Biochemist: This site mixes charged side chains with small nonpolar patches, so a binder has to pair charges that water already solvates well while fitting against loops and helices. The target is a secreted protein, or possibly one domain of it, and the binder is a nanobody, numbered sequentially rather than by an antibody scheme.

Target: MTARHSARCVEEAEEVVKELRAALEKAGITLPTLRIDPASLAREAPCPLVELGRCSVETARRLAAVLR

Starting nanobody: EVQLVESGGGLVQPGGSLRLSCAASGRTDGIFDMAWYRQAPGKGRELVAGITDDGSTYYADSVKGRFTISRDNAKNTLYLQMNSLRPEDTAVYYCVAEKAPSTNATGEEAADTRYWGQGTLVTVSS

The two are predicted to dock like this:
Amino acid sequence: MTARHSARCVEEAEEVVKELRAALEKAGITLPTLRIDPASLAREAPCPLVELGRCSVETARRLAAVLR
Amino acid sequence: EVQLVESGGGLVQPGGSLRLSCAASGRTDGIFDMAWYRQAPGKGRELVAGITDDGSTYYADSVKGRFTISRDNAKNTLYLQMNSLRPEDTAVYYCVAEKAPSTNATGEEAADTRYWGQGTLVTVSS
């Protein structure tokens, strides 16, 4: 039985989450529940999504400021 | 510093049922997701089911309709009701808790955000 997602697909999602977390940390921002979206990971296809999660209004404001 | 202890595994015939339990203890504040993974002999771990702190649930396609995840917040206990078991469900089942990095982590660093139990064996065999 082959895996629901290719190993490459999941690996890329893991790498992107790590990169995103590191970039946000440099800007002083923590997205406390940033991760691979588990609902999409549990399904067979397509490749899993990234879950940015919930954050405070203050954190969202800081994130918006960084993106200007 | 979350400790997770699984129980309820065993030998069962195809078509049978088992209920797994996972008791969480220690520093359980900040847990936002709990899940079951399983690992069959010679295979990698796979996500089976999970439940988030807002009560949302998700399931692997291979178990939908047969397995039900639930949580008793008063007891800090995660459950997996497994019905209509098949030989391919044979695996070691692991309880996993995911904890947000501290919301005040600028002064304290959490080494890990994901905690694993030691596993409970489920064998489905005729």
């Amino acid at each position: 039985m082959t895996a629901r997602h290719s190993a490459r697909c999941v690996e890329e999602a893991e790498e992107v989450v790590k990169e995103l977390r590191a970039a946000l940390e440099k800007a002083g921002i923590t997205l406390p529940t940033l991760r691979i979206d588990p609902a999409s990971l549990a399904r067979e296809a397509p490749c899993p999504l990234v879950e940015l999660g919930r954050c405070s209004v203050e954190t969202a404001r800081r994130l918006a400021a960084v993106l200007r | 510093e979350v400790q997770l202890v699984e129980s309820g595994g065993g030998l069962v015939q195809p078509g049978g049922s088992l209920r797994l339990s996972c008791a969480a203890s220690g520093r359980t504040d900040g847990i936002f997701d709990m899940a079951w993974y399983r690992q069959a002999p010679g295979k990698g771990r796979e996500l089976v089911a999970g439940i988030t702190d807002d009560g949302s649930t998700y399931y692997a396609d291979s178990v939908k309709g047969r397995f039900t995840i639930s949580r008793d917040n008063a007891k800090n206990t995660l459950y997996l009701q497994m019905n209509s078991l098949r030989p391919e469900d044979t695996a070691v089942y692991y309880c996993v808790a995911e904890k947000a990095p501290s919301t005040n982590a600028t002064g304290e660093e959490a080494a890990d955000t994901r905690y694993w139990g030691q596993g409970t064996l489920v064998t489905v065999s005729s």

How do they meet?

Structural biologist: All the structures and outcomes here are computed, and none has been verified by experiment. In the starting model, the nanobody's three binding loops, CDR1, CDR2 and CDR3, gather around the target's stretch from P32 to A39 and its R54, with framework residues adding contacts alongside.

Biochemist: What does D33E do in the binder's CDR1?

Structural biologist: D33 lies against the target's R35 and forms a salt bridge with it. The change is predicted to impair binding. The model cannot place this design reliably, so its contacts are unknown. Glutamate keeps the charge but adds a methylene, which suggests that the reach of the acid matters.

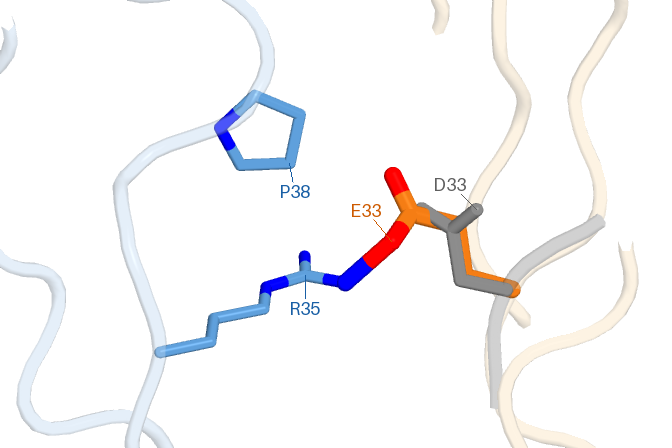
The D33E change near target R35 and P38, with the old side chain in gray, the new one in orange and target residues in blue. These views use one predicted model apiece and draw its polar contacts as dashes; the text counts only contacts that most of the models share.

Biochemist: And D53Y, in CDR2?

Structural biologist: D53 makes a salt bridge with the target's R54. This design is predicted to bind more weakly than the start. It has no dependable pose, but a neutral, bulky tyrosine cannot replace that charge pair, which is a likely cost.

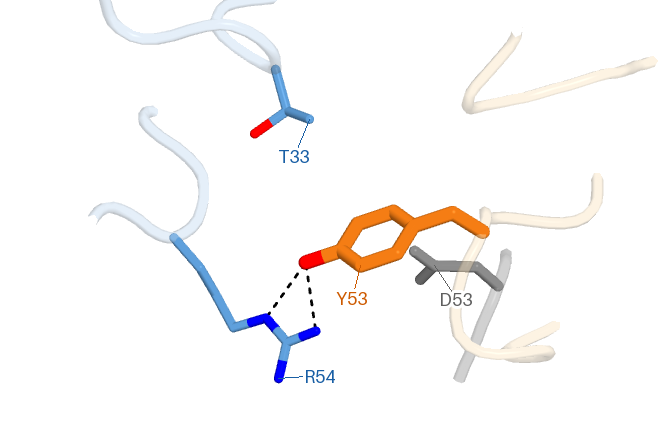
The D53Y change, with target T33 and R54.

Biochemist: What about methionine at the binder's position 33, D33M?

Structural biologist: This again replaces the aspartate paired with target R35, and predicted binding is reduced. The placement is too uncertain to read contacts from. Since neither a longer acid nor a neutral chain substitutes, I infer that the position favors a side chain that is both short and negative.

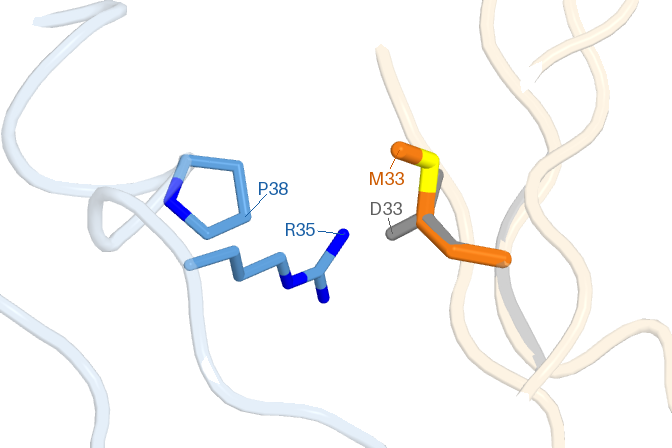
The D33M change laid onto the earlier design's pose, with target R35 and P38.

Biochemist: How does Y58L fare?

Structural biologist: Y58, in CDR2, rests on P38 and A39 in a target helix. The leucine design underperforms in silico, so the start remains the best design so far. No trustworthy pose emerges. Aromatic rings often stack well on proline, and a branched aliphatic chain may be unable to supply that flat face.

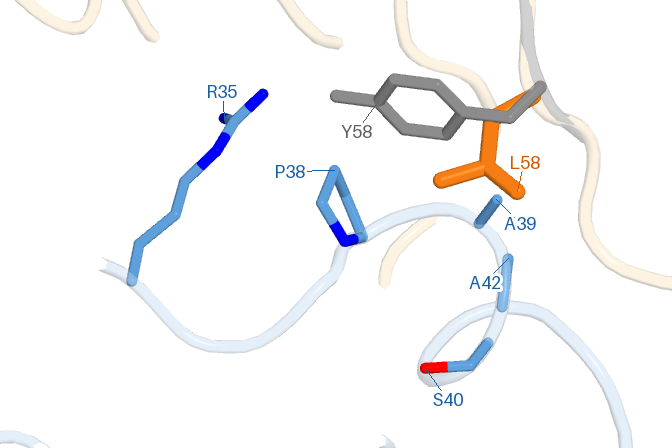
The Y58L change laid onto the earlier pose, with target residues including P38, A39 and A42.

Biochemist: What happens with P101A, in CDR3?

Structural biologist: P101 sits against the target's P32. The change is predicted to improve binding and is carried forward. A101 keeps that contact and adds a hydrogen bond between its backbone and that of P32. Proline has no amide hydrogen to donate, so alanine probably helps by supplying one, and perhaps by letting the loop adjust.

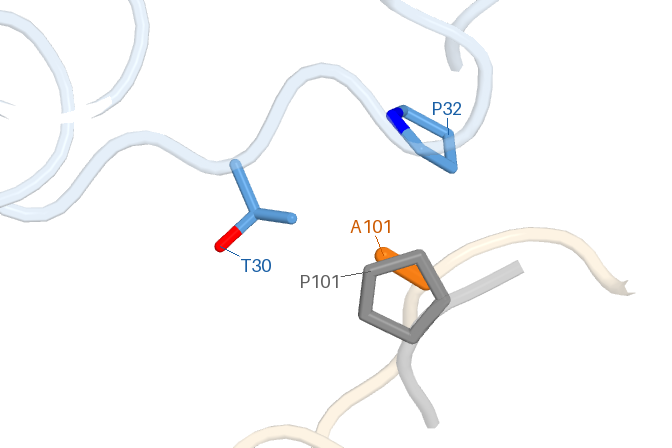
The P101A change, with target T30 and P32.

Biochemist: With that in place, what does D112P do?

Structural biologist: D112, further along CDR3, has no consistent contact with the target. The new design is predicted to bind much more tightly and becomes the best design so far. P112 nestles against target T33 and L34. Elsewhere in the loop, T103 gains a backbone hydrogen bond to target T30, G107 gains one to target E25, and T106 settles against E25 too. Proline restricts the backbone, so it may favor a loop shape that fits the target while adding nonpolar contact of its own.

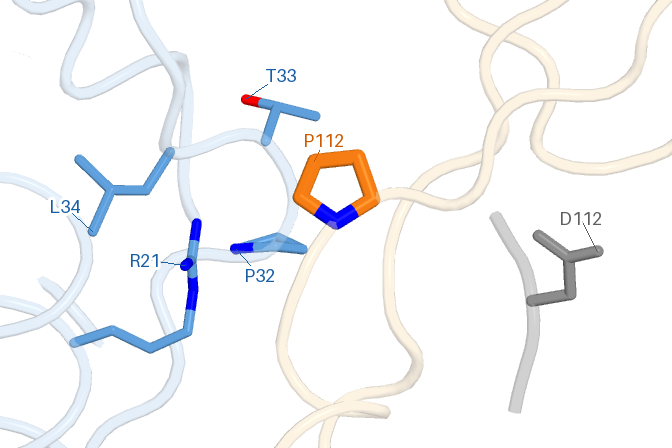
The D112P change, with the old binder laid onto the new pose beside target R21, P32, T33 and L34.

Biochemist: How does Y58M compare with that P101A/D112P design?

Structural biologist: It replaces the ring lying on target P38 and A39. Predicted binding is sharply reduced, and the model settles on no convincing arrangement. Methionine is hydrophobic and more flexible than leucine, yet it also falls short, suggesting that nonpolar character alone is insufficient here.

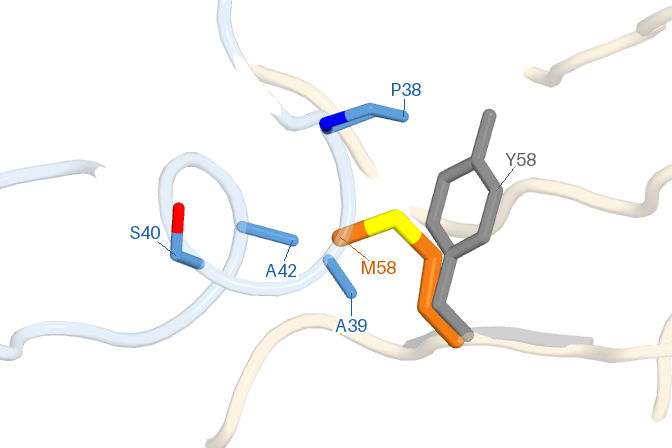
The Y58M change laid onto the earlier pose, with target P38, A39, S40 and A42.

Biochemist: And S102L, in CDR3?

Structural biologist: S102 only grazes the target's T30. Predicted binding is essentially unchanged, so serine stays. Leucine makes the same glancing contact, and its extra nonpolar surface apparently finds nothing to bury itself against.

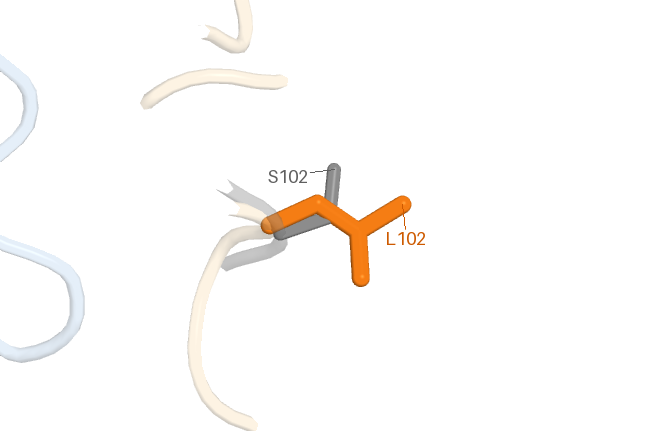
The S102L change, with no target residue near enough to draw.

Biochemist: What does F32L do?

Structural biologist: F32, in CDR1, presses against the target's T33 and R35. This design is expected to be a much weaker binder. Leucine still touches both, but other contacts go: binder D33 no longer lies against R35, A100 leaves target P32, and T103 loses its backbone hydrogen bond to target T30. The broad phenyl ring may help seat the surrounding interface in a way that a smaller aliphatic group cannot.

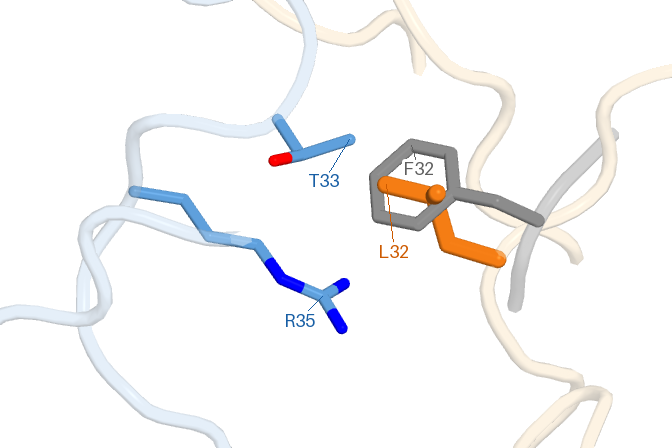
The F32L change, with target T33 and R35.

Biochemist: What about A110E, in CDR3?

Structural biologist: In the best design so far, A110 tucks against R21 on a target helix and makes a backbone hydrogen bond to it. The change is predicted to impair binding. Although an acid might be expected to pair with arginine, E110 holds no steady target contact. Binder E109 now meets target E25, while T106 and G107 lose their contacts with it and T103 loses its bond to target T30. The larger, charged side chain seems to rearrange the loop.

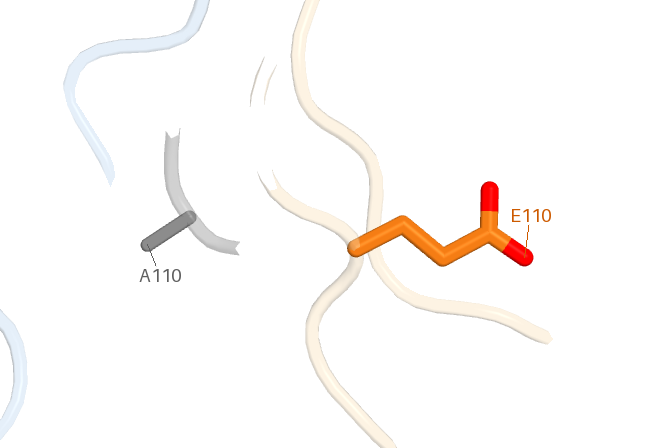
The A110E change, with the old binder laid onto the new pose and no target residue near enough to draw.

Biochemist: How does F32I behave?

Structural biologist: It replaces the phenylalanine against target T33 and R35, and the design underperforms by a wide margin in silico. Isoleucine touches the same residues, so the contacts alone do not explain the drop. Taken with leucine, it points to a preference for the ring's size or flatness.

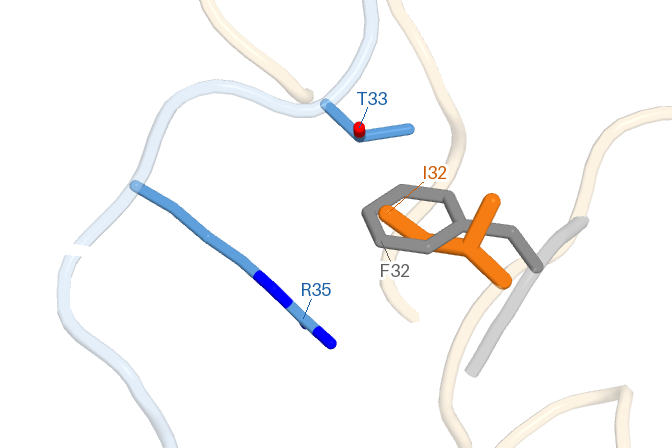
The F32I change, with target T33 and R35.

Biochemist: What happens with T52R, in CDR2?

Structural biologist: T52 makes only marginal contact with the target's R35. The arginine design outperforms the best design so far in silico, and T52R is kept alongside P101A/D112P. R52 forms salt bridges with target D37 and E51, acids that threonine did not reach. It also brings positive charge close to R35, but the new pairings presumably outweigh that repulsion.

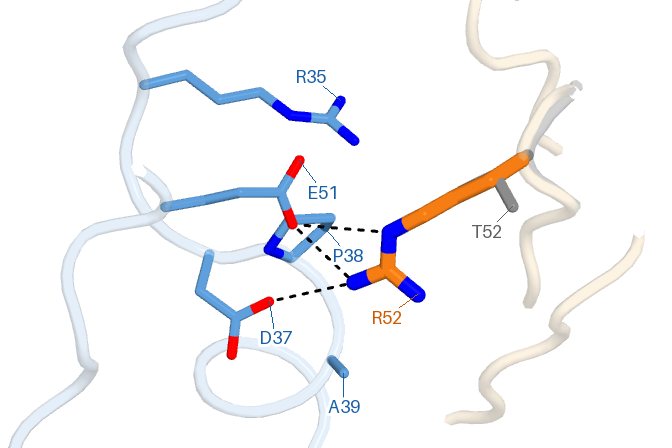
The T52R change, with target residues including R35, D37 and E51.

Biochemist: On that background, what does T106E do?

Structural biologist: T106, in CDR3, leans on the target's E25. Predicted binding is about the same, and the change is not kept. E106 puts a negative charge near E25 with no evident penalty, perhaps because the side chains can move or water screens them.

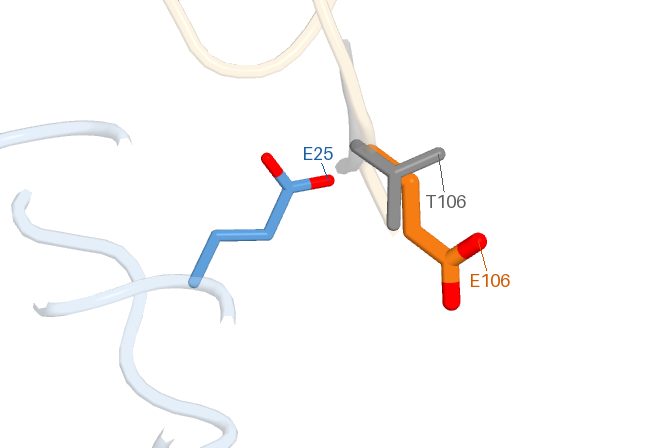
The T106E change, with target E25.

Biochemist: And Y58E?

Structural biologist: Here an acid replaces the tyrosine covering target P38 and A39. The design is predicted to bind far more weakly, with no reliable pose to inspect. Those nonpolar side chains offer a carboxylate no partner, and glutamate, like leucine and methionine, lacks the ring that this patch seems to prefer.

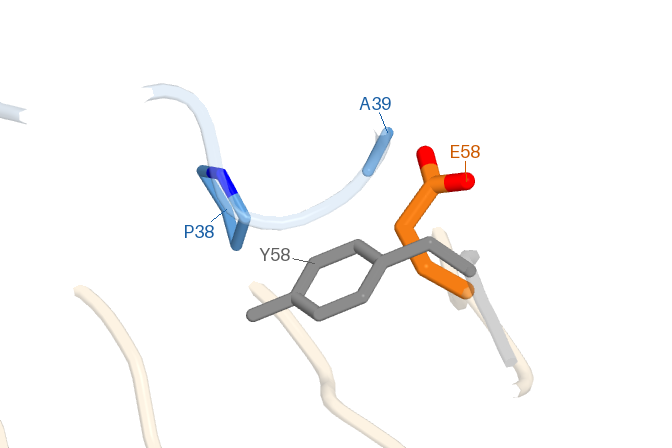
The Y58E change laid onto the earlier pose, with target P38 and A39.

Biochemist: What about its neighbor in the binder, with Y59F?

Structural biologist: Y59 just brushes the target's A42. Predicted binding is effectively unchanged, so tyrosine is retained. F59 touches A42 just as lightly, which suggests that the hydroxyl contributes little to the interface.

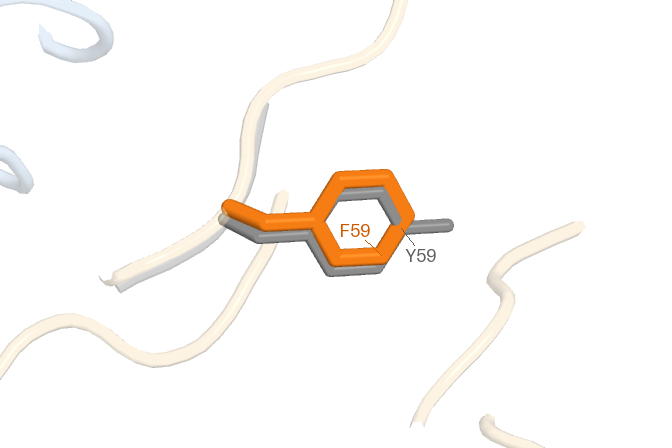
The Y59F change, with no target residue near enough to draw.

Biochemist: How does F32I fare now that the binder carries R52?

Structural biologist: F32 still lies against target T33 and R35. The design is expected to be a weaker binder than the best design so far. I32 keeps the contact with T33 but loses R35. The penalty is smaller than before, possibly because R52 helps hold the interface, but the ring still appears better suited to lying along the arginine.

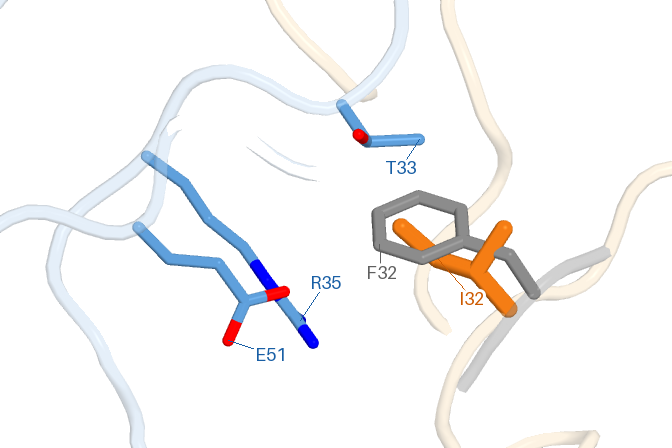
The F32I change, with target T33, R35 and E51.

Biochemist: What does T106P do?

Structural biologist: It replaces the threonine resting on target E25. The design performs about equally in silico and is not carried forward. P106 only skims E25, and binder P112 loses its contact with target L34. Either those contacts matter little by themselves, or proline's stiffness offsets their loss.

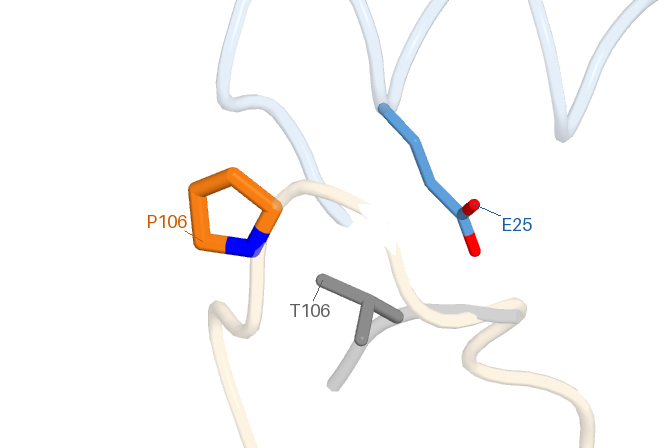
The T106P change, with the old binder laid onto the new pose beside target E25.

Biochemist: Which design comes out best overall?

Structural biologist: The one carrying T52R/P101A/D112P. It is predicted to bind much more tightly than the start, although confidence in its modelled interface is only moderate.

Its sequence is: EVQLVESGGGLVQPGGSLRLSCAASGRTDGIFDMAWYRQAPGKGRELVAGIRDDGSTYYADSVKGRFTISRDNAKNTLYLQMNSLRPEDTAVYYCVAEKAASTNATGEEAAPTRYWGQGTLVTVSS

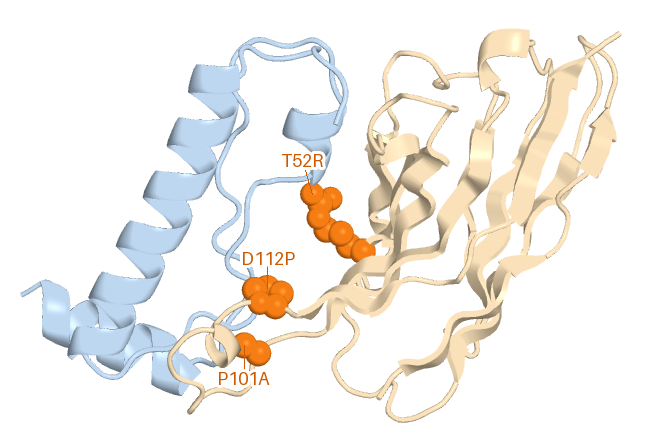
The whole final complex, with the target in pale blue, the binder in pale orange and side chains that differ from the start as orange spheres.

Biochemist: So what does this target want from a binder?

Structural biologist: The predictions favor aromatic rings at binder positions 32 and 58, with phenylalanine against target T33 and R35 and tyrosine over target P38 and A39. Around them, they favor complementary charges of suitable length: aspartate at 33 for target R35, aspartate at 53 for target R54, and arginine at 52 to reach target D37 and E51. Binder E98 also pairs with R35, though no change tests it.

In CDR3, they favor residues that seem to let the backbone fit: alanine at 101 to hydrogen-bond with target P32, a small alanine at 110 against target R21, and proline at 112 beside target T33 and L34. Binder positions 59, 102 and 106 tolerate the changes tried but gain nothing. The predictions argue against trading either key ring for a nonaromatic chain, lengthening D33, removing the charge at 33 or 53, keeping proline at 101, or putting glutamate at 110 merely because an arginine is nearby.